# Fitting a minibinder to the BET-1 bromodomain

An exposed protein surface that mixes oily and charged groups poses a chemical problem: a binder must cover the oily ones without stranding the charges away from water. This site on the bromodomain of Caenorhabditis elegans BET-1 is such a surface, with tryptophan, phenylalanine and prolines lying among lysines and acidic residues.

Target sequence: QPLLPSMKPCLKLLNDFSTKKYQEFAWPFNEPVDAEQLGLHDYHKIIKEPMDLKSMKAKMESGAYKEPSDFEHDVRLMLRNCFLYNPVGDPVHSFGLRFQEVFDRRWAEL

The starting minibinder, 73 residues long: MLTPRERLQREVARRARSIPQVIRWFQKAVRKNGNAGWPPSAFAPAAKVIARWVVEDREWIRRGKEALERGEV

Folding the sequences together gives this model.
């Protein structure tokens, strides 16, 4: 399905987070958390609605996002999952904070 | 309710487990993106952040273990 014109800025932003530019902190979010491969055996007990950048890209391309707030919801969900699973002091929590900071700034500019 | 000593013991253990898990996660992320054509150098800034964190957390763990041994919790 063609991308709605209102979603073009969201796709640009999503793609930016997938580039080298932000990989210093975005790398944990590139793909769904593979709990078994990573030894995170309690992940799905704690996180009931997993979300990640690759899944958001697939949703964007399939037309699942009808408006920008749908996309924002998934970004916030991904970050909430990160903060819930990874306690303060864990570097993944810190990468999530960096992601949130950049996202908030870029989102306000849209 | 956890005592201060029990909280410190749990946090020392948590940090000790987290270090190898985060390193493994990062290494897998680098390998996966190398298969997609990204050079490993694309992750150099992240590697520096993780390396600094590992040094800092190992020092935190060392100090926590000393406090537990000395009864200074």
């Amino acid at each position: 399905q063609p991308l709605l014109p209102s979603m073009k800025p969201c796709l640009k932003l999503l793609n930016d987070f997938s580039t080298k530019k932000y990989q210093e902190f975005a790398w944990p979010f590139n793909e769904p958390v593979d709990a078994e491969q990573l030894g995170l055996h309690d992940y799905h007990k704690i996180i009931k609605e997993p979300m990640d950048l690759k899944s958001m890209k697939a949703k964007m391309e399939s037309g699942a996002y009808k408006e920008p707030s749908d996309f924002e919801h998934d970004v916030r969900l991904m970050l909430r999952n990160c903060f819930l699973y990874n306690p303060v002091g864990d570097p993944v929590h810190s990468f999530g904070l960096r992601f949130q900071e950049v996202f908030d700034r870029r989102w306000a500019e849209l | 309710m956890l005592t201060p000593r029990e909280r410190l013991q749990r946090e020392v253990a948590r940090r000790a487990r987290s270090i190898p898990q985060v390193i493994r996660w990062f290494q897998k992320a680098v390998r996966k993106n190398g298969n997609a054509g990204w050079p490993p150098s694309a992750f150099a800034p992240a590697a520096k952040v993780i390396a600094r964190w590992v040094v800092e957390d190992r020092e935190w763990i060392r100090r926590g273990k000393e406090a537990l041994e000395r009864g200074e919790v």

The structures and outcomes here come from a computational model, so they are plausible but untested by experiment. Each round mutates the binder and is compared with the baseline, the best design so far. Mutations carry forward only when a variant becomes the baseline.

## The two helices around the target's Trp27

What happens on mutating proline 45 to lysine and isoleucine 50 to tyrosine? Both lie in the binder's second helix, where Pro45 touches the target's Glu24 and Ile50 meets its Trp27 and Phe95.

Prediction: The pair is predicted to weaken binding. The model cannot place this variant reliably. Tyrosine may crowd the target's aromatic rings, but the two effects cannot be separated.

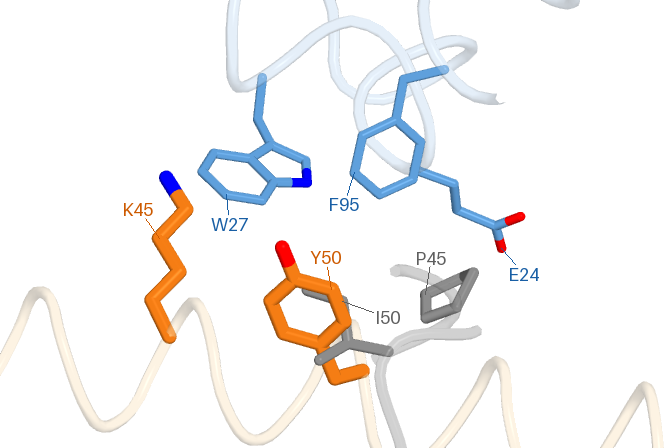
Proline 45 to lysine and isoleucine 50 to tyrosine, with old side chains gray, new ones orange, and target Glu24, Trp27 and Phe95 blue. These views use one predicted model apiece and draw its polar contacts as dashes; only those that persist from model to model count as bonds in the text.

In the first helix, binder Trp25 rests against the target's Trp27, Pro28, Val33, Leu38 and Val92. What does mutating tryptophan 25 to histidine do?

Prediction: Histidine is predicted to destabilize the complex, and no dependable arrangement emerges. Its polar ring is probably a poor match for these nonpolar neighbors.

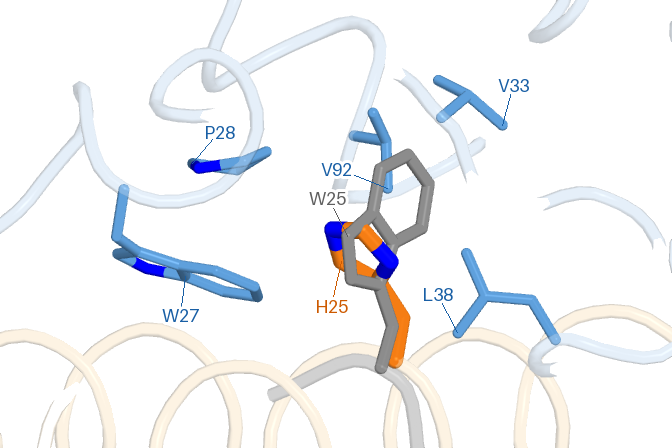
Tryptophan 25 to histidine, among target Trp27, Pro28, Val33, Leu38 and Val92.

How does tryptophan 25 to phenylalanine fare against that same nonpolar patch?

Prediction: This mutation is predicted to strengthen binding greatly, and the variant becomes the baseline. Phe25 keeps the target's Trp27, Pro28 and Leu38 as partners while giving up Val33 and Val92. A compact hydrocarbon ring may seat more comfortably than the larger indole, even though it reaches less of the surface.

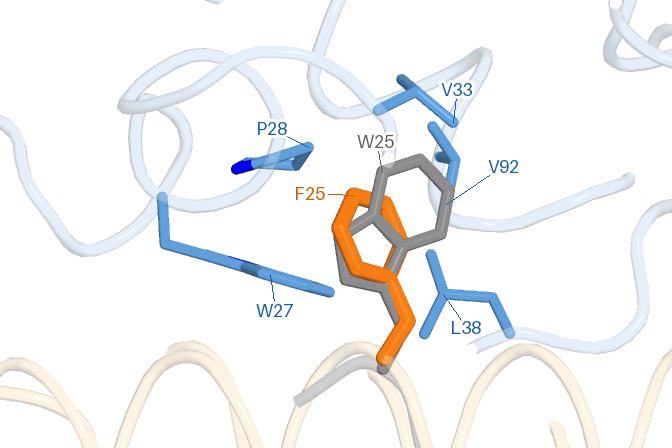
Tryptophan 25 to phenylalanine, among target Trp27, Pro28, Val33, Leu38 and Val92.

Binder Pro45 lies against the target's acidic Glu24. What follows from proline 45 to arginine?

Prediction: Binding is predicted to stay about the same, so the baseline keeps proline. Arg45 holds the contact and adds a salt bridge to Glu24. The cost of drawing both charges away from water may cancel their attraction.

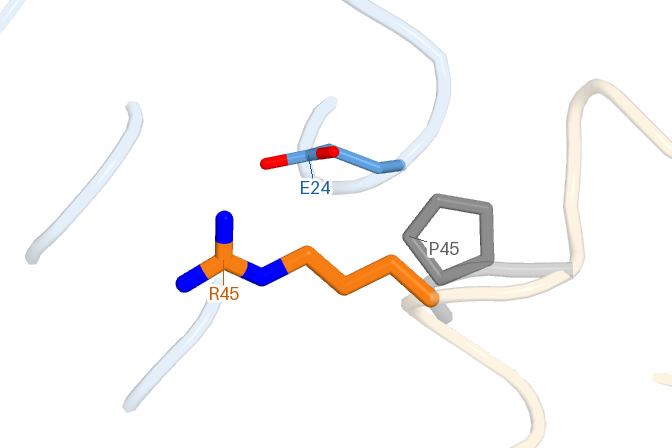
Proline 45 to arginine, beside target Glu24.

What about phenylalanine 26 to leucine, where the first helix leans on the target's Trp27?

Prediction: The swap is predicted to destabilize the complex severely, leaving the binder's placement uncertain. Leucine is also hydrophobic, which suggests that the flat shape of the phenyl ring matters here.

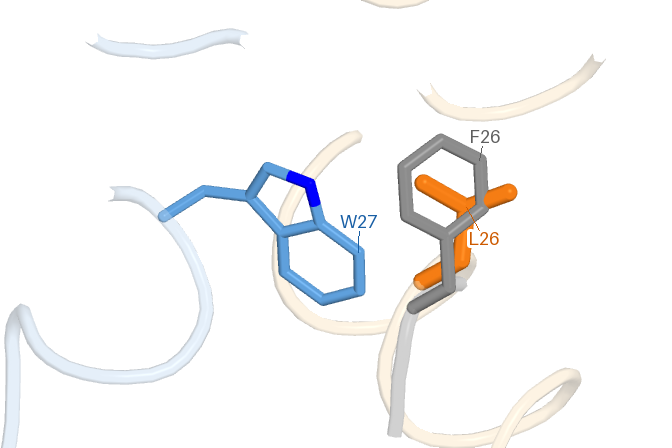
Phenylalanine 26 to leucine, beside target Trp27.

## The connecting loop and its flanking helices

From the binder's loop, Trp38 touches the target's Ser18, Thr19, Lys20 and Gln23. What is the effect of tryptophan 38 to methionine?

Prediction: Methionine is predicted to stabilize the complex and joins the baseline. Met38 touches only Lys20 and Gln23 of that group, while binder Pro39 now also meets Lys20. A slender, flexible side chain may let the loop settle more easily against the target.

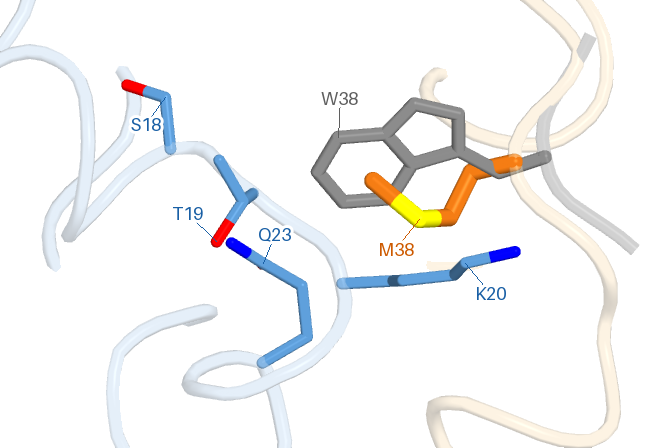
Tryptophan 38 to methionine, near target Ser18, Thr19, Lys20 and Gln23.

Binder Phe26 and Ala29 both contact the target's Trp27. What comes of phenylalanine 26 to tryptophan together with alanine 29 to serine?

Prediction: This round is predicted to weaken binding sharply, and it yields no trustworthy structure of the complex. Extra bulk at 26 or a hydroxyl at 29 could each disturb the fit around the target's ring.

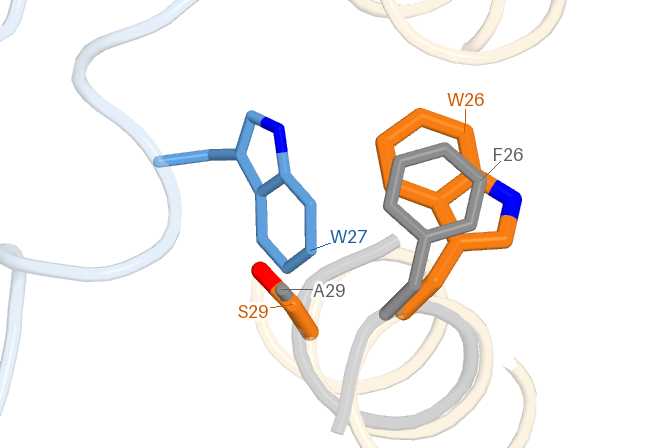
Phenylalanine 26 to tryptophan and alanine 29 to serine, around target Trp27.

In the second helix, Ala46 sits against the target's Glu24 and Phe95. How does alanine 46 to lysine fare?

Prediction: Lysine is predicted to destabilize the complex greatly, and its contacts cannot be assigned with confidence. Although an opposite charge is nearby, a space that suits a methyl group probably cannot take a long, charged chain.

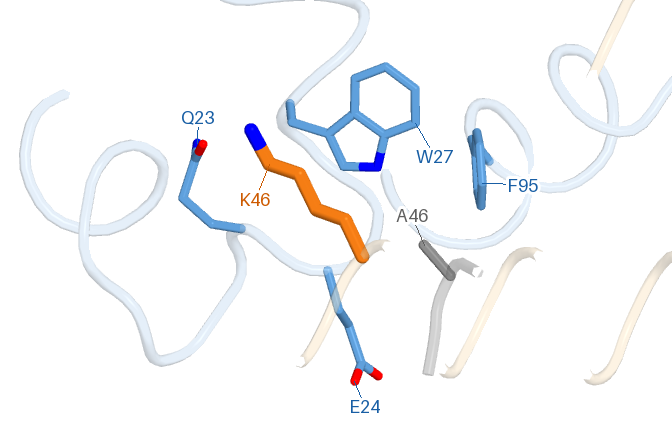
Alanine 46 to lysine, near target Gln23, Glu24, Trp27 and Phe95.

## The middle of the first helix

What if phenylalanine 25 to histidine is paired with lysine 28 to tyrosine? Phe25 touches the target's Trp27, Pro28 and Leu38, while Lys28 makes a salt bridge with its Asp34 and a hydrogen bond with its Gln37.

Prediction: Together they are predicted to weaken binding. His25 keeps the same neighbors, and Tyr28 lies against target Gln37 and Leu38 without lysine's polar bonds. Among other shifts, binder Gln21 loses its hydrogen bond to the backbone of target Gly39. Both the lost bonds and the more polar ring at 25 could contribute.

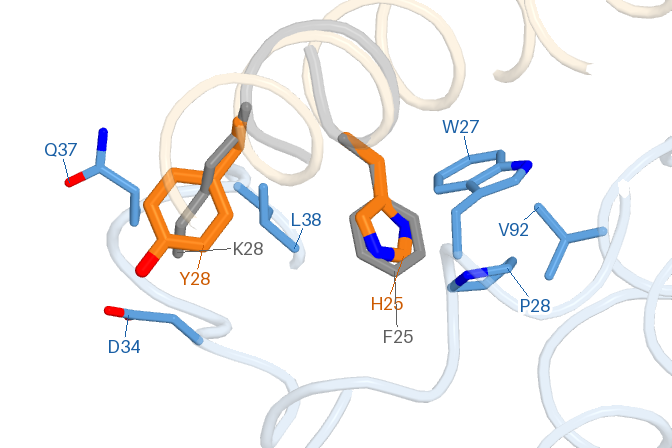
Phenylalanine 25 to histidine and lysine 28 to tyrosine, near target Trp27, Pro28, Asp34, Gln37 and Leu38.

Returning to the binder's Phe26 and its contact with target Trp27, what does phenylalanine 26 to valine do?

Prediction: Binding is predicted to weaken greatly, with no reliable docking geometry. As with leucine, an aliphatic group seems unable to replace the ring. Valine also tends to suit helices poorly.

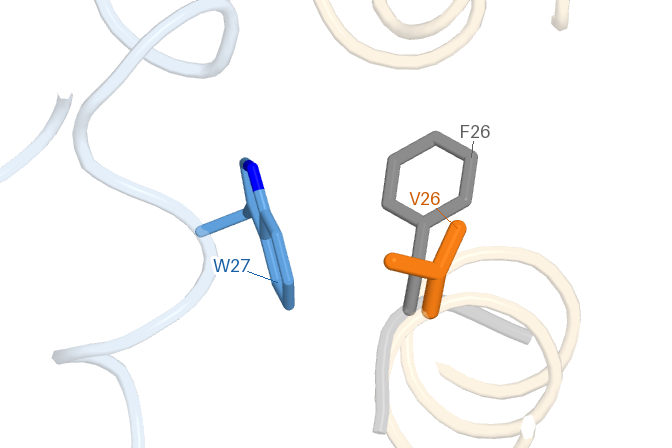
Phenylalanine 26 to valine beside target Trp27, with the variant overlaid on the baseline's pose.

And phenylalanine 25 to alanine, at the position facing the target's Trp27, Pro28 and Leu38?

Prediction: Alanine is predicted to destabilize the complex severely. Of those contacts only Leu38 remains, so the methyl group probably leaves much of the nonpolar patch uncovered.

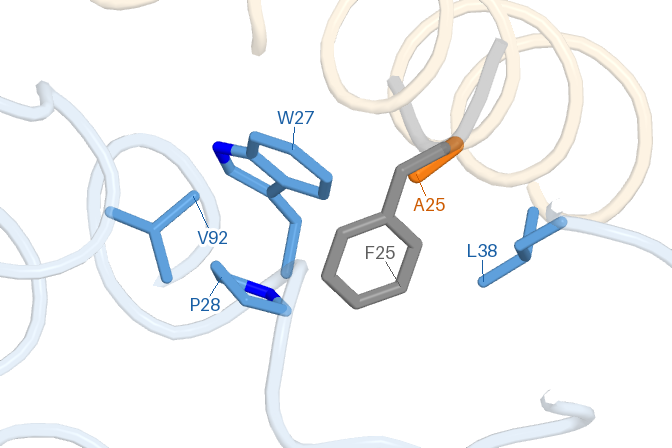
Phenylalanine 25 to alanine, near target Trp27, Pro28, Leu38 and Val92.

## The rim and the patch it surrounds

Binder Arg24 touches the target's Leu38 and hydrogen-bonds to its backbone, while Trp53, in the second helix, rests on target Pro91. What results from arginine 24 to asparagine with tryptophan 53 to tyrosine?

Prediction: The combination is predicted to weaken binding. Asn24 only grazes target Gln37 and Leu38, while Tyr53 stays on Pro91 and adds a hydrogen bond to target Ser94. Binder Val22 and Val49 gain contacts, but Gln21 and Lys28 lose hydrogen bonds. The losses along the first helix may outweigh the gains, though neither mutation is tested alone.

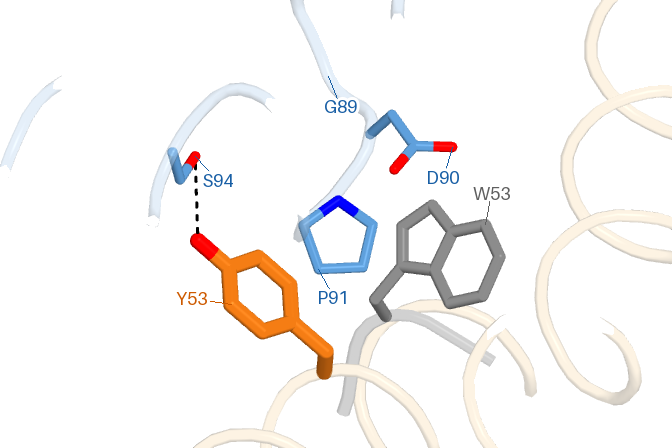
Tryptophan 53 to tyrosine, near target Gly89, Asp90, Pro91 and Ser94.

What about arginine 14 to glycine with alanine 42 to glutamate? In the first helix, Arg14 touches target Pro87 and forms a salt bridge with target Asp90. In the second, Ala42 meets target Lys20.

Prediction: These mutations are predicted to destabilize the complex greatly, and the model finds no convincing placement. Glycine removes the salt bridge and may loosen the helix, while glutamate may be too large for alanine's place. Either could be responsible.

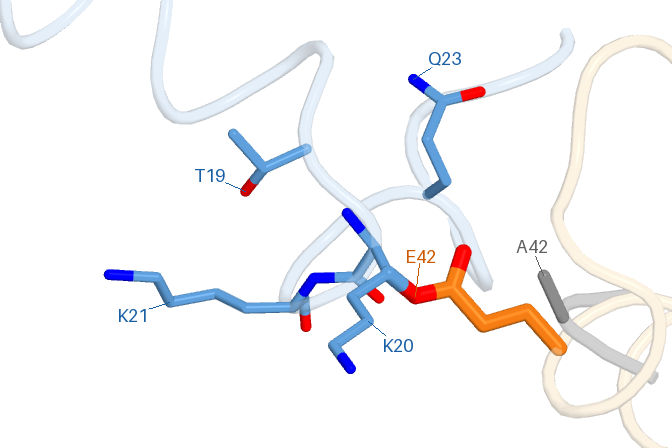
Alanine 42 to glutamate, near target Thr19, Lys20, Lys21 and Gln23.

Binder Ser18, in the first helix, only brushes the target's Asp90, and Pro40, at the start of the second, makes no consistent target contact. How do serine 18 to alanine and proline 40 to leucine fare?

Prediction: The pair is predicted to strengthen binding, and both enter the baseline. Neither position gains a partner, although binder Phe25 now reaches target Val92. The contacts at the mutated sites do not explain the result. An indirect effect on helix stability or positioning is possible.

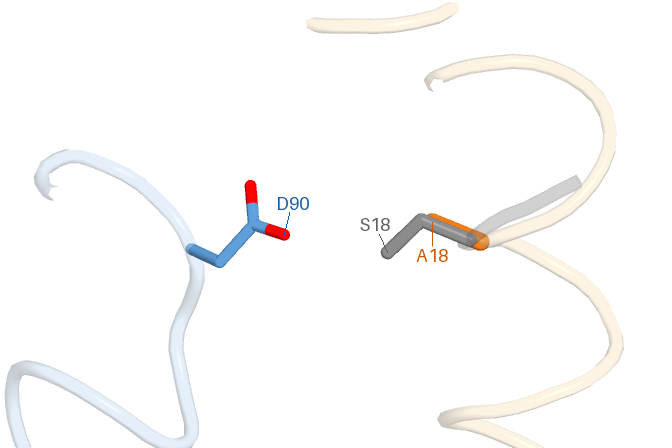
Serine 18 to alanine, beside target Asp90.

What follows from phenylalanine 25 to valine with methionine 38 to aspartate? Phe25 now covers the target's Trp27, Pro28, Leu38 and Val92, and Met38 lies along its Lys20 and Gln23.

Prediction: This round is predicted to weaken binding sharply. Val25 loses target Pro28 and Val92, Asp38 scarcely reaches target Lys20, and binder Ile50 parts from target Phe95. Both shorter side chains probably sacrifice useful packing, in unknown shares.

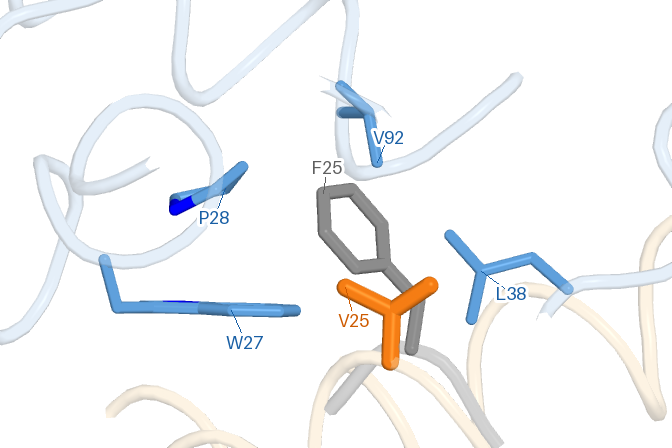
Phenylalanine 25 to valine, near target Trp27, Pro28, Leu38 and Val92.

Binder Arg52, in the second helix, has no lasting contact with the target. What does arginine 52 to aspartate do?

Prediction: The complex is predicted to be about as stable as before, and the baseline stands. Asp52 also lacks a regular partner on the target, which likely explains why reversing the charge matters so little.

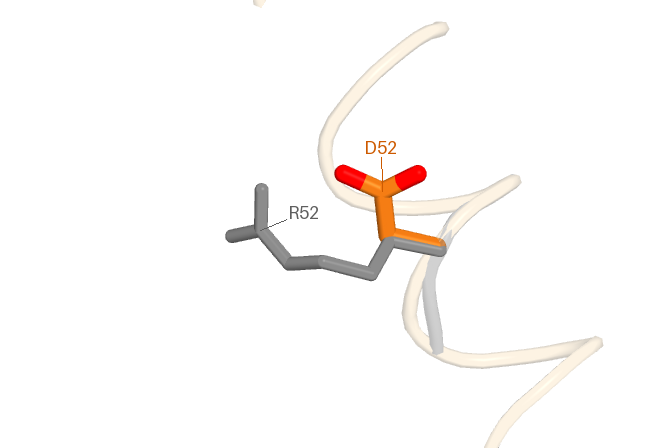
Arginine 52 to aspartate, with no target residue near enough to draw.

## The whole interface

The best design carries tryptophan 25 to phenylalanine, tryptophan 38 to methionine, serine 18 to alanine and proline 40 to leucine. Together they are predicted to strengthen binding greatly over the starting design.

Final sequence: MLTPRERLQREVARRARAIPQVIRFFQKAVRKNGNAGMPLSAFAPAAKVIARWVVEDREWIRRGKEALERGEV

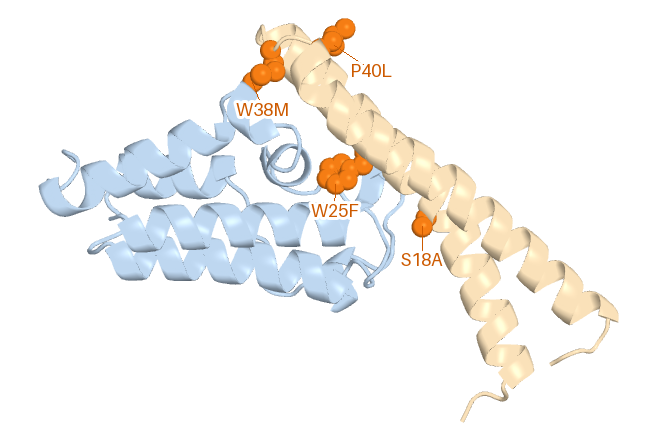
The final complex, with the target pale blue, the binder pale orange, and side chains that differ from the start as orange spheres.

The predictions favor a closely fitted nonpolar center around the target's Trp27, built from binder Phe25, Phe26, Ala29, Phe43 and Ile50. Phenylalanine is the best residue tried at both 25 and 26. Beside the target's Phe95, they favor a small alanine over lysine at binder position 46, and in the loop, flexible methionine over tryptophan at 38. Binder Ala18 and Leu40 are favored as a pair.

At the rim, the favored design keeps polar links from binder Arg14 to target Asp90, Lys28 to target Gln37, Lys32 to target Glu31, and Gln21 and Arg24 to the target's backbone, though none is tested alone. An added salt bridge at 45 or a reversed charge at 52 brings no clear predicted gain. Above all, the predictions argue against small or polar side chains at 25, aliphatic replacements at 26, and a long, charged side chain at 46.